# Mutating a minibinder against a zinc-ribbon domain-containing protein

The target was a zinc-ribbon domain-containing protein from Eubacteriales.

Target sequence: MFYLFCSYCGEKLPDTALFCHKCGAKIGSAPTVANKVKLILDRASQVYLVNPPIKAVVNGTIYVSIENGHTETVELDPGPCVVELSGSFRKAKLEFDLQKDTVVEIGFNRITGKLTASIK

Starting binder: SEEDYEYEVLIEDQNGNRTKIPVPKGSKFEELKKMLIEIAEELKKNGVKVSELDGKAESDDPDLIIGYMISFVKNGKTYTIAIMMKKEKQ

A model of the two together, with the target as the first chain:
Amino acid sequence: MFYLFCSYCGEKLPDTALFCHKCGAKIGSAPTVANKVKLILDRASQVYLVNPPIKAVVNGTIYVSIENGHTETVELDPGPCVVELSGSFRKAKLEFDLQKDTVVEIGFNRITGKLTASIK
Amino acid sequence: SEEDYEYEVLIEDQNGNRTKIPVPKGSKFEELKKMLIEIAEELKKNGVKVSELDGKAESDDPDLIIGYMISFVKNGKTYTIAIMMKKEKQ
Repeated sequence: MFYLFCSYCGEKLPDTALFCHKCGAKIGSAPTVANKVKLILDRASQVYLVNPPIKAVVNGTIYVSIENGHTETVELDPGPCVVELSGSFRKAKLEFDLQKDTVVEIGFNRITGKLTASIK
Repeated sequence: SEEDYEYEVLIEDQNGNRTKIPVPKGSKFEELKKMLIEIAEELKKNGVKVSELDGKAESDDPDLIIGYMISFVKNGKTYTIAIMMKKEKQ
């Protein structure tokens, strides 16, 4: 006689079970990996009278608008991460492996005017 | 000198939508900069805050350099007007 264990709640089940009788989960399905990490987009405060927002596109799918001196947080699965930034006719791209909560510093270089992004 | 470039004047809203501002063919940088300065002064005269970037900066288009730029807020929306300098001129 063989047994299965529910992948969601751990209940012991007959190996012929289609659903867990304790939690109702379908046998053979797996819980989604729940380990998210935070991508923290930290825009440096600039002293100009008008500071247009910087738009960020994360992994081609997540859209964030970052105001001057503000921080925006995105929760993602660990893995390859692409941050594409644009604003005021400038752009930047940062590619890295996101495995832990990570702060990206964003701003405009005061001398060159370049839109910059770097891991803190 | 900036006289060795072709120029475009673009306005961008805060969502990145761009429109060309018509300028006379053969316009020189100094004439275009004067135009933007006059726009900035009219905005300030009407109580609108304006930021200016005076100096060359890299743009999101590798063929274009920002030569002069103003940013302002009107009716709660942010706008940027830039003189773009096209690098292909020899």

Every structure and outcome here was computed, not measured in an experiment.

## Candidate 1

The modelled complex suggested that phenylalanine in place of the binder's Ser71 did not change binding. The ring kept serine's contacts with target Val50 and Pro52 and reached Ser88, while binder Met69 shifted from that residue to target Arg90. The extra bulk fitted but brought no evident benefit, so the starting design remained the parent.

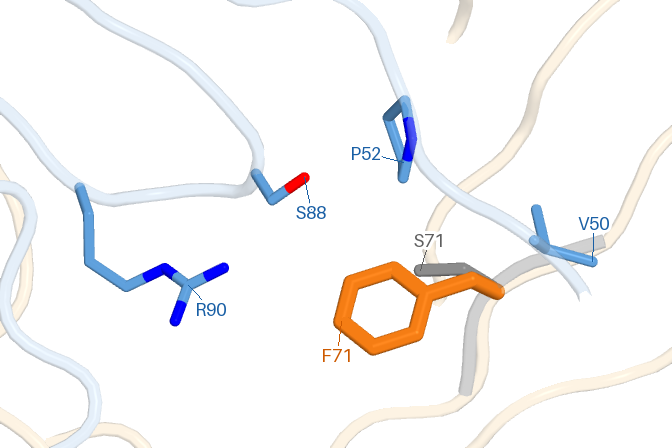
Phenylalanine (orange) in place of binder Ser71 (gray), with target Val50, Pro52, Ser88 and Arg90 (blue). These views use one predicted model apiece and draw its polar contacts as dashes; some don't hold up in repeat predictions, and the text doesn't count them.

## Candidate 2

With glutamine in place of Glu12 and arginine in place of Lys56, the predicted interaction was preserved. Gln12 lay against target Phe89 as glutamate had, and position 56 still only grazed target Thr112. Neither conservative mutation was kept.

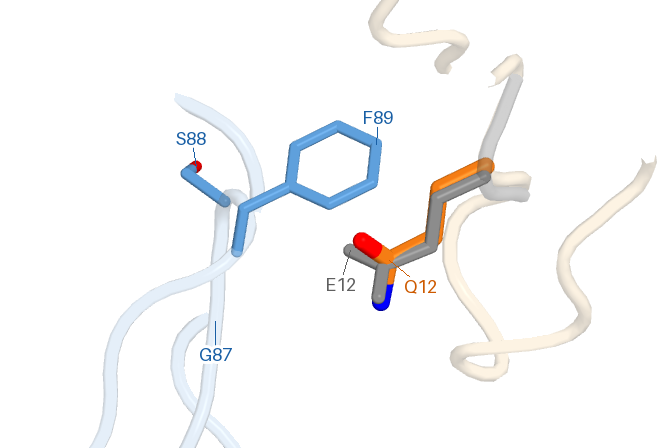
Glutamine in place of Glu12, with target Gly87, Ser88 and Phe89.

## Candidate 3

Glutamate in place of Gln14, with phenylalanine in place of Ser71, was predicted to be inconsequential. Loop position 14 traded packing on target Pro53 for a hydrogen bond from its backbone to target Lys55, but its new charge formed no salt bridge. Phe71 again reached target Ser88, and the parent stayed.

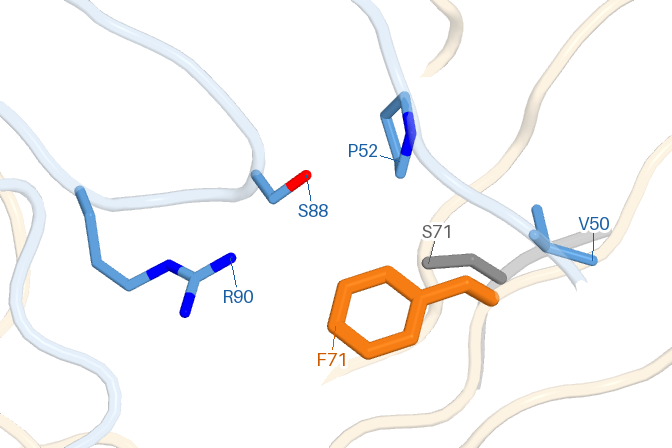
Phenylalanine in place of Ser71, with target Val50, Pro52, Ser88 and Arg90.

## Candidate 4

Isoleucine in place of Leu53 gave a gain in predicted affinity. Leucine, on the binder's third strand, had merely brushed target Arg90, whereas isoleucine rested against target Tyr48. Its β-branched shape suits strands and may have presented a better hydrophobic surface to the ring. Although binder Met69 lost its packing on target Ser88, this candidate became the parent.

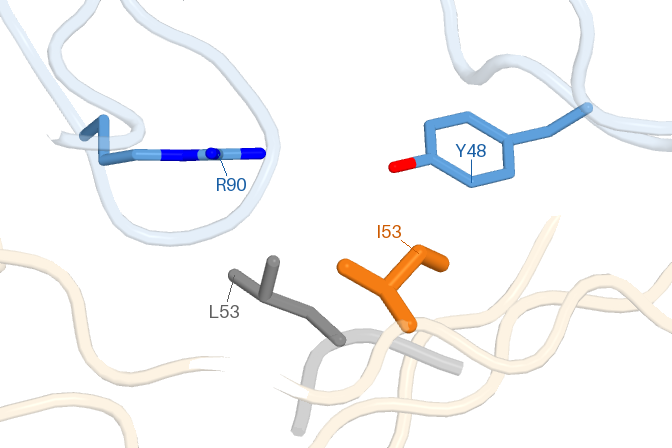
Isoleucine in place of Leu53, with target Tyr48 and Arg90.

## Candidate 5

Threonine in place of Ile53 and leucine in place of Thr78 seemed to diminish modelled affinity. Leu78 still met target Pro52, but binder Ser71 no longer did, and Thr53 lost target Tyr48. Threonine is also β-branched, so the missing hydrophobic bulk may have mattered, though the pair was not separated.

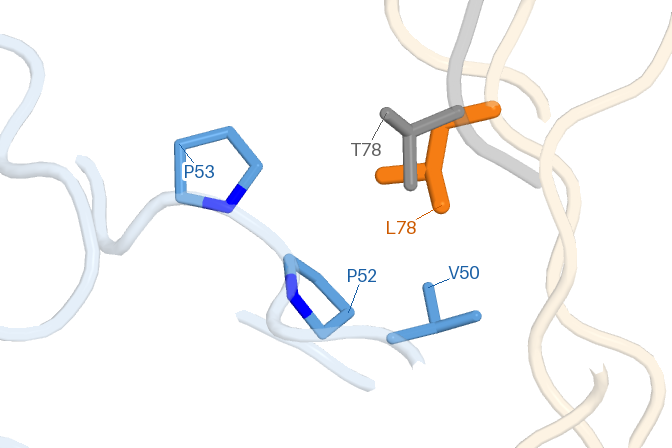
Leucine in place of Thr78, with target Val50, Pro52 and Pro53.

## Candidate 6

Lysine in place of both Glu12 and Arg18 made a far looser predicted binder than the parent. Both original residues had lain against target Phe89, and Glu12 had hydrogen-bonded to its backbone. Lysine cannot accept such a bond, a possible cause, but no reliable complex emerged to check this against.

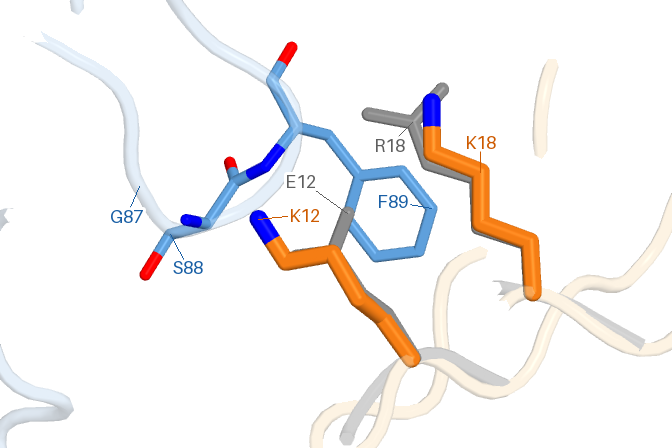
Lysine in place of Glu12 and Arg18, overlaid on the parent's pose, with target Gly87, Ser88 and Phe89.

## Candidate 7

Modelling suggested that methionine in place of Glu12, with tyrosine in place of Asp60, greatly loosened binding. No dependable docking was found. Methionine removed the carboxylate that had bonded to the backbone of target Phe89. Asp60 had paired backbone to backbone with that same residue and touched target Arg90 and Lys91, so either mutation could have been responsible.

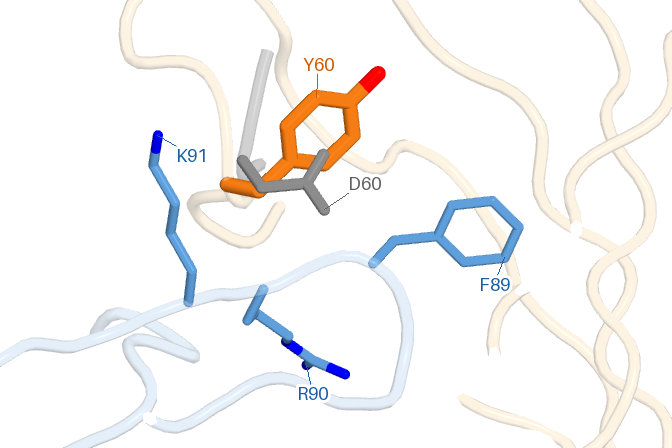
Tyrosine in place of Asp60, with target Phe89, Arg90 and Lys91.

## Candidate 8

With arginine in place of Lys49, the computed interaction was about as strong as before. Lysine had only skimmed target Val50, while arginine hydrogen-bonded to the backbone of target Leu49. Binder Met84 lost contact with target Phe89, perhaps offsetting the new bond, and the mutation was dropped.

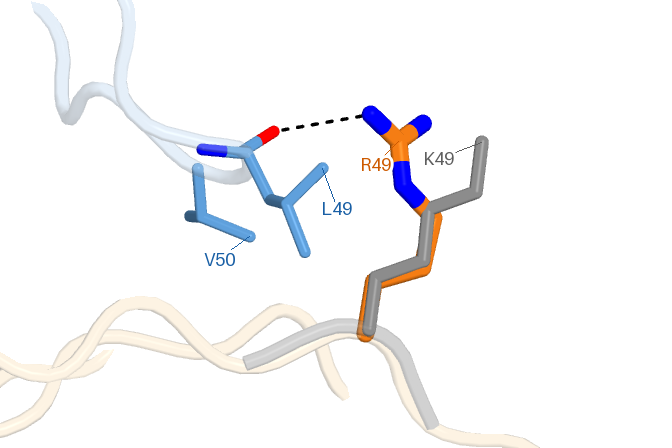
Arginine in place of Lys49, with target Leu49 and Val50.

## Candidate 9

Glycine in place of Ala57 and proline in place of Gly67 were predicted to be severely detrimental, leaving the binding position uncertain. Ala57 had touched target Gly113, while Gly67 had made no lasting contact. Proline lacks the backbone NH used in sheet pairing and may have distorted the binder's fourth strand, though Gly57 could also have loosened its loop.

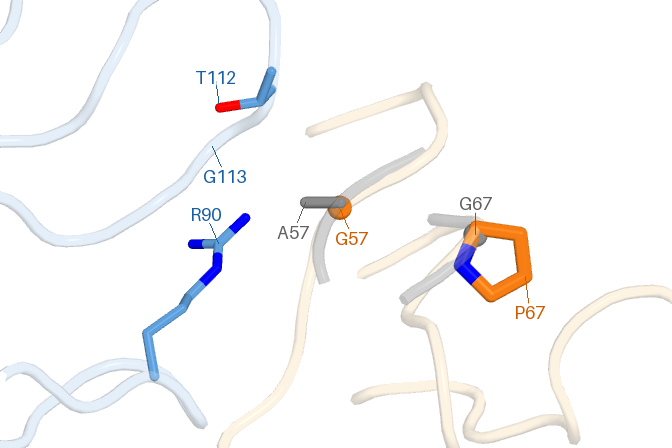
Glycine in place of Ala57 and proline in place of Gly67, with target Arg90, Thr112 and Gly113.

## Candidate 10

Valine in place of Arg18 and tryptophan in place of Ser51 brought a loss of predicted affinity. Val18 still touched target Phe89. Ser51 had hydrogen-bonded to the backbone of target Leu49 and Val50, but tryptophan lay against target Asn51 and Pro52 instead, and binder Ile53 lost target Tyr48. New bonds from binder Glu58 and Asp60 to target Thr112 and Lys91, respectively, apparently could not compensate.

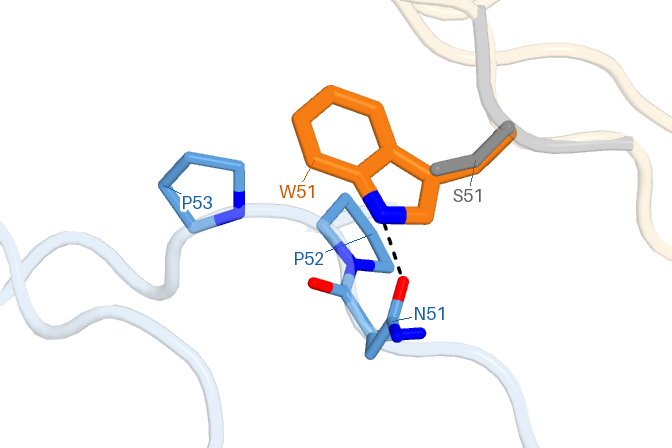
Tryptophan in place of Ser51, with the parent overlaid on the new pose and target Asn51, Pro52 and Pro53 shown.

## Candidate 11

Glutamate in place of Ile66 seemed to diminish affinity drastically in the model, which found no convincing complex. Isoleucine, on the fourth strand, had packed against target Phe89 and Arg90. Burying a charge beside the aromatic ring probably cost more than the nearby arginine could repay.

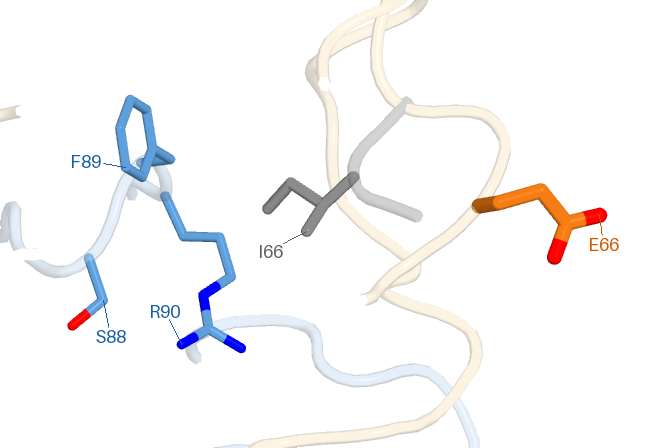
Glutamate in place of Ile66, overlaid on the parent's pose, with target Ser88, Phe89 and Arg90.

## Candidate 12

Lysine in place of Glu52 made a binder predicted to be about as tight as the parent, and was not kept. Both side chains barely reached target Tyr48, which probably explained the indifference to charge reversal.

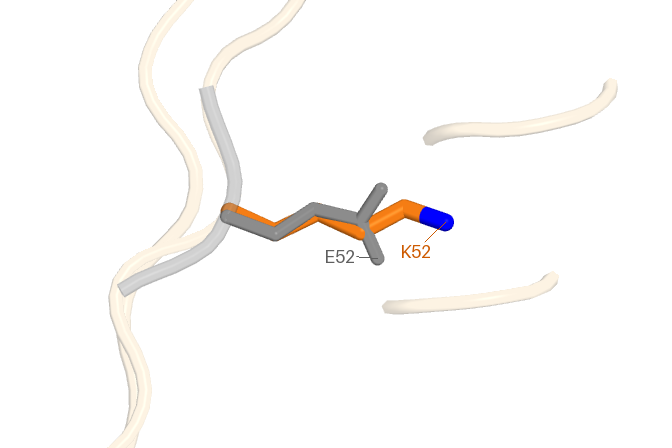
Lysine in place of Glu52, with no target residue near enough to draw.

## Candidate 13

The prediction suggested that histidine in place of Thr80 loosened binding sharply, with no trustworthy arrangement of the two chains. Threonine, on the fifth strand, had sat against target Phe89. A larger, rigid, polar ring may not have fitted there.

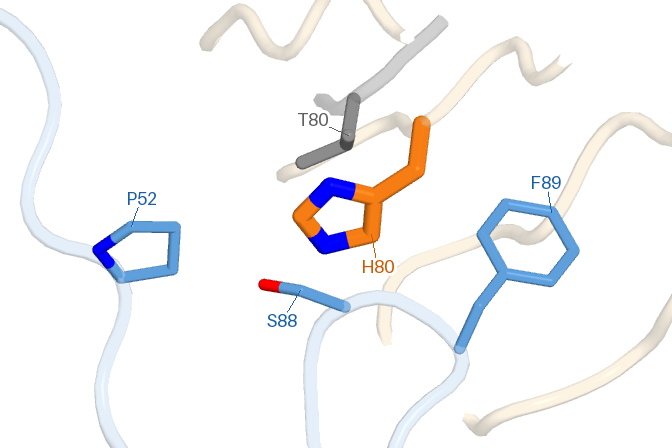
Histidine in place of Thr80, with target Pro52, Ser88 and Phe89.

## Candidate 14

With methionine in place of Thr80, the predicted interaction was weakened, though less than with histidine. Methionine reached target Pro52 and Ser88 as well as Phe89, and binder Met69 gained contact with that ring while Met84 lost it. Together, the two substitutions suggested limited room, which a flexible side chain tolerated better.

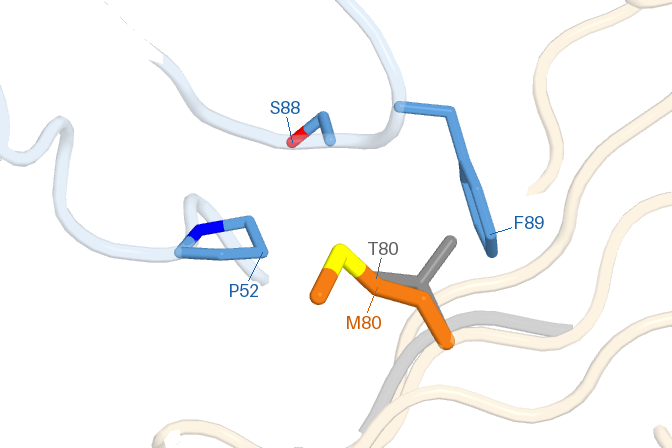
Methionine in place of Thr80, with target Pro52, Ser88 and Phe89.

## Candidate 15

Tyrosine in place of Asp60, with glutamate in place of Met69, was predicted to be highly beneficial and gave the next parent. Met69 had only grazed the target, whereas Glu69 formed a salt bridge with target Arg90. Tyr60 kept the backbone pairing with target Phe89 and the packing on Phe89, Arg90 and Lys91. Binder Glu12 also bonded to the backbone of target Ser88, and Glu58 to that of Thr112, while Ala57 lost target Gly113. In hindsight, Met12 was the likelier problem in candidate 7, unless Tyr60 depended on Glu69.

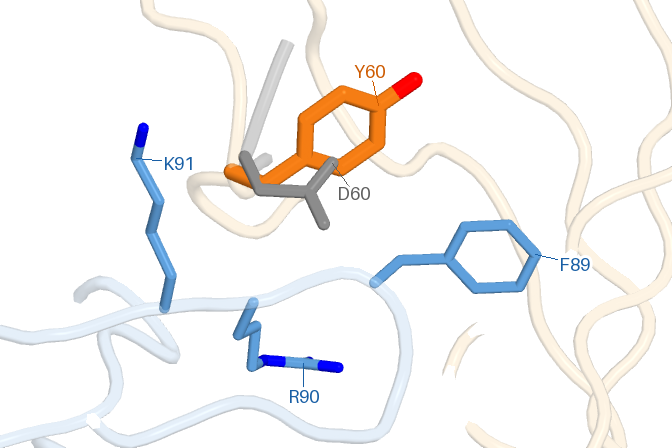
Tyrosine in place of Asp60, with target Phe89, Arg90 and Lys91.

## Candidate 16

Aspartate in place of Tyr60 and phenylalanine in place of Ser71 produced a loss of predicted affinity. Asp60 touched the same target residues as tyrosine, and Phe71 again added target Ser88, so these contacts did not explain the loss. Because Phe71 had been neutral earlier, the result suggested that Tyr60 contributed, perhaps by laying its ring along the long side chains of target Arg90 and Lys91.

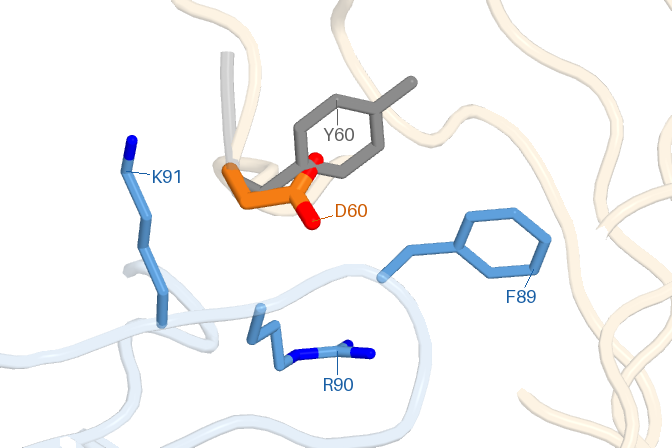
Aspartate in place of Tyr60, with target Phe89, Arg90 and Lys91.

## Candidate 17

Aspartate in place of Asn15 and leucine in place of Gly16 seemed to enhance modelled affinity, and both were kept. Asn15 had scarcely touched target Lys55, but Asp15 formed a salt bridge with it. Leu16 packed against target Lys55 and Ser86, where glycine had offered no side chain. The pair appeared to complement both the charged tip and the nonpolar stem of the lysine, although their separate contributions were unknown.

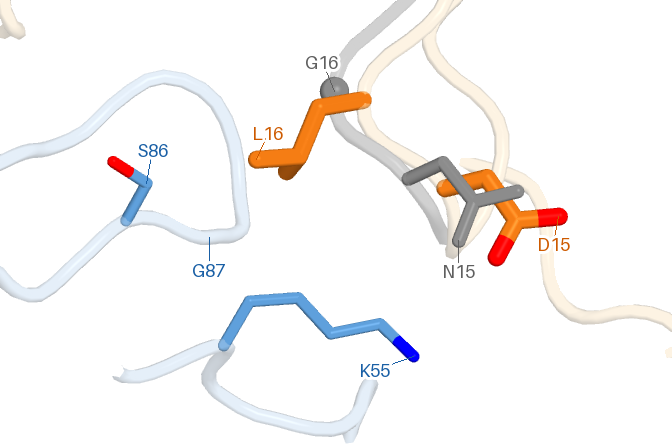
Aspartate in place of Asn15 and leucine in place of Gly16, with target Lys55, Ser86 and Gly87.

## What the target wants from a binder

Candidate 17 was the best design, carrying Asp15, Leu16, Ile53, Tyr60 and Glu69, and was predicted to bind far better than the starting design.

Final binder: SEEDYEYEVLIEDQDLNRTKIPVPKGSKFEELKKMLIEIAEELKKNGVKVSEIDGKAESYDPDLIIGYEISFVKNGKTYTIAIMMKKEKQ

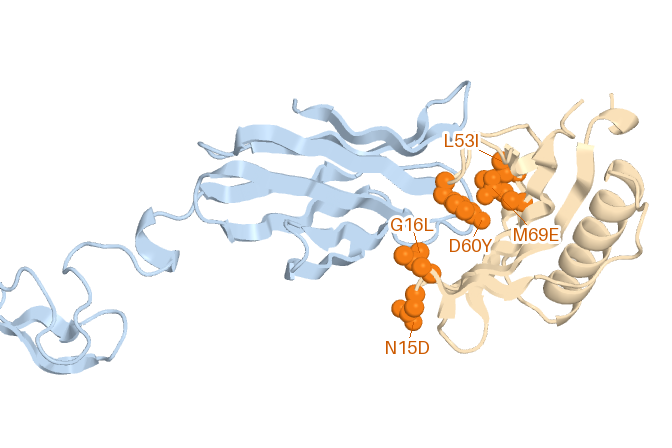
The final complex, with the target pale blue, the binder pale orange and the mutated side chains as orange spheres.

The predictions favored a close fit around target Phe89, provided by binder Leu10, Glu12, Arg18, Tyr60, Ile66, Thr80, Ala82 and Met84. Position 66 appeared to need a hydrophobic side chain, position 80 a small one, and position 12 a hydrogen-bond acceptor. Around this core, they favored acidic residues at 15 and 69, facing target Lys55 and Arg90, with leucine at 16 and tyrosine at 60 packing alongside. At the target's Tyr48–Val50 loop, they favored isoleucine at binder position 53 and a small hydrogen-bonding residue at 51.

The clearest things to avoid were a negative charge at 66 and added bulk at 80. Lysine or methionine at 12, tryptophan at 51, threonine at 53 and proline at 67 were also suspect, though each was tested only in a pair. Touching more of the target, as Phe71 and Met80 did, was not in itself enough to improve predicted binding.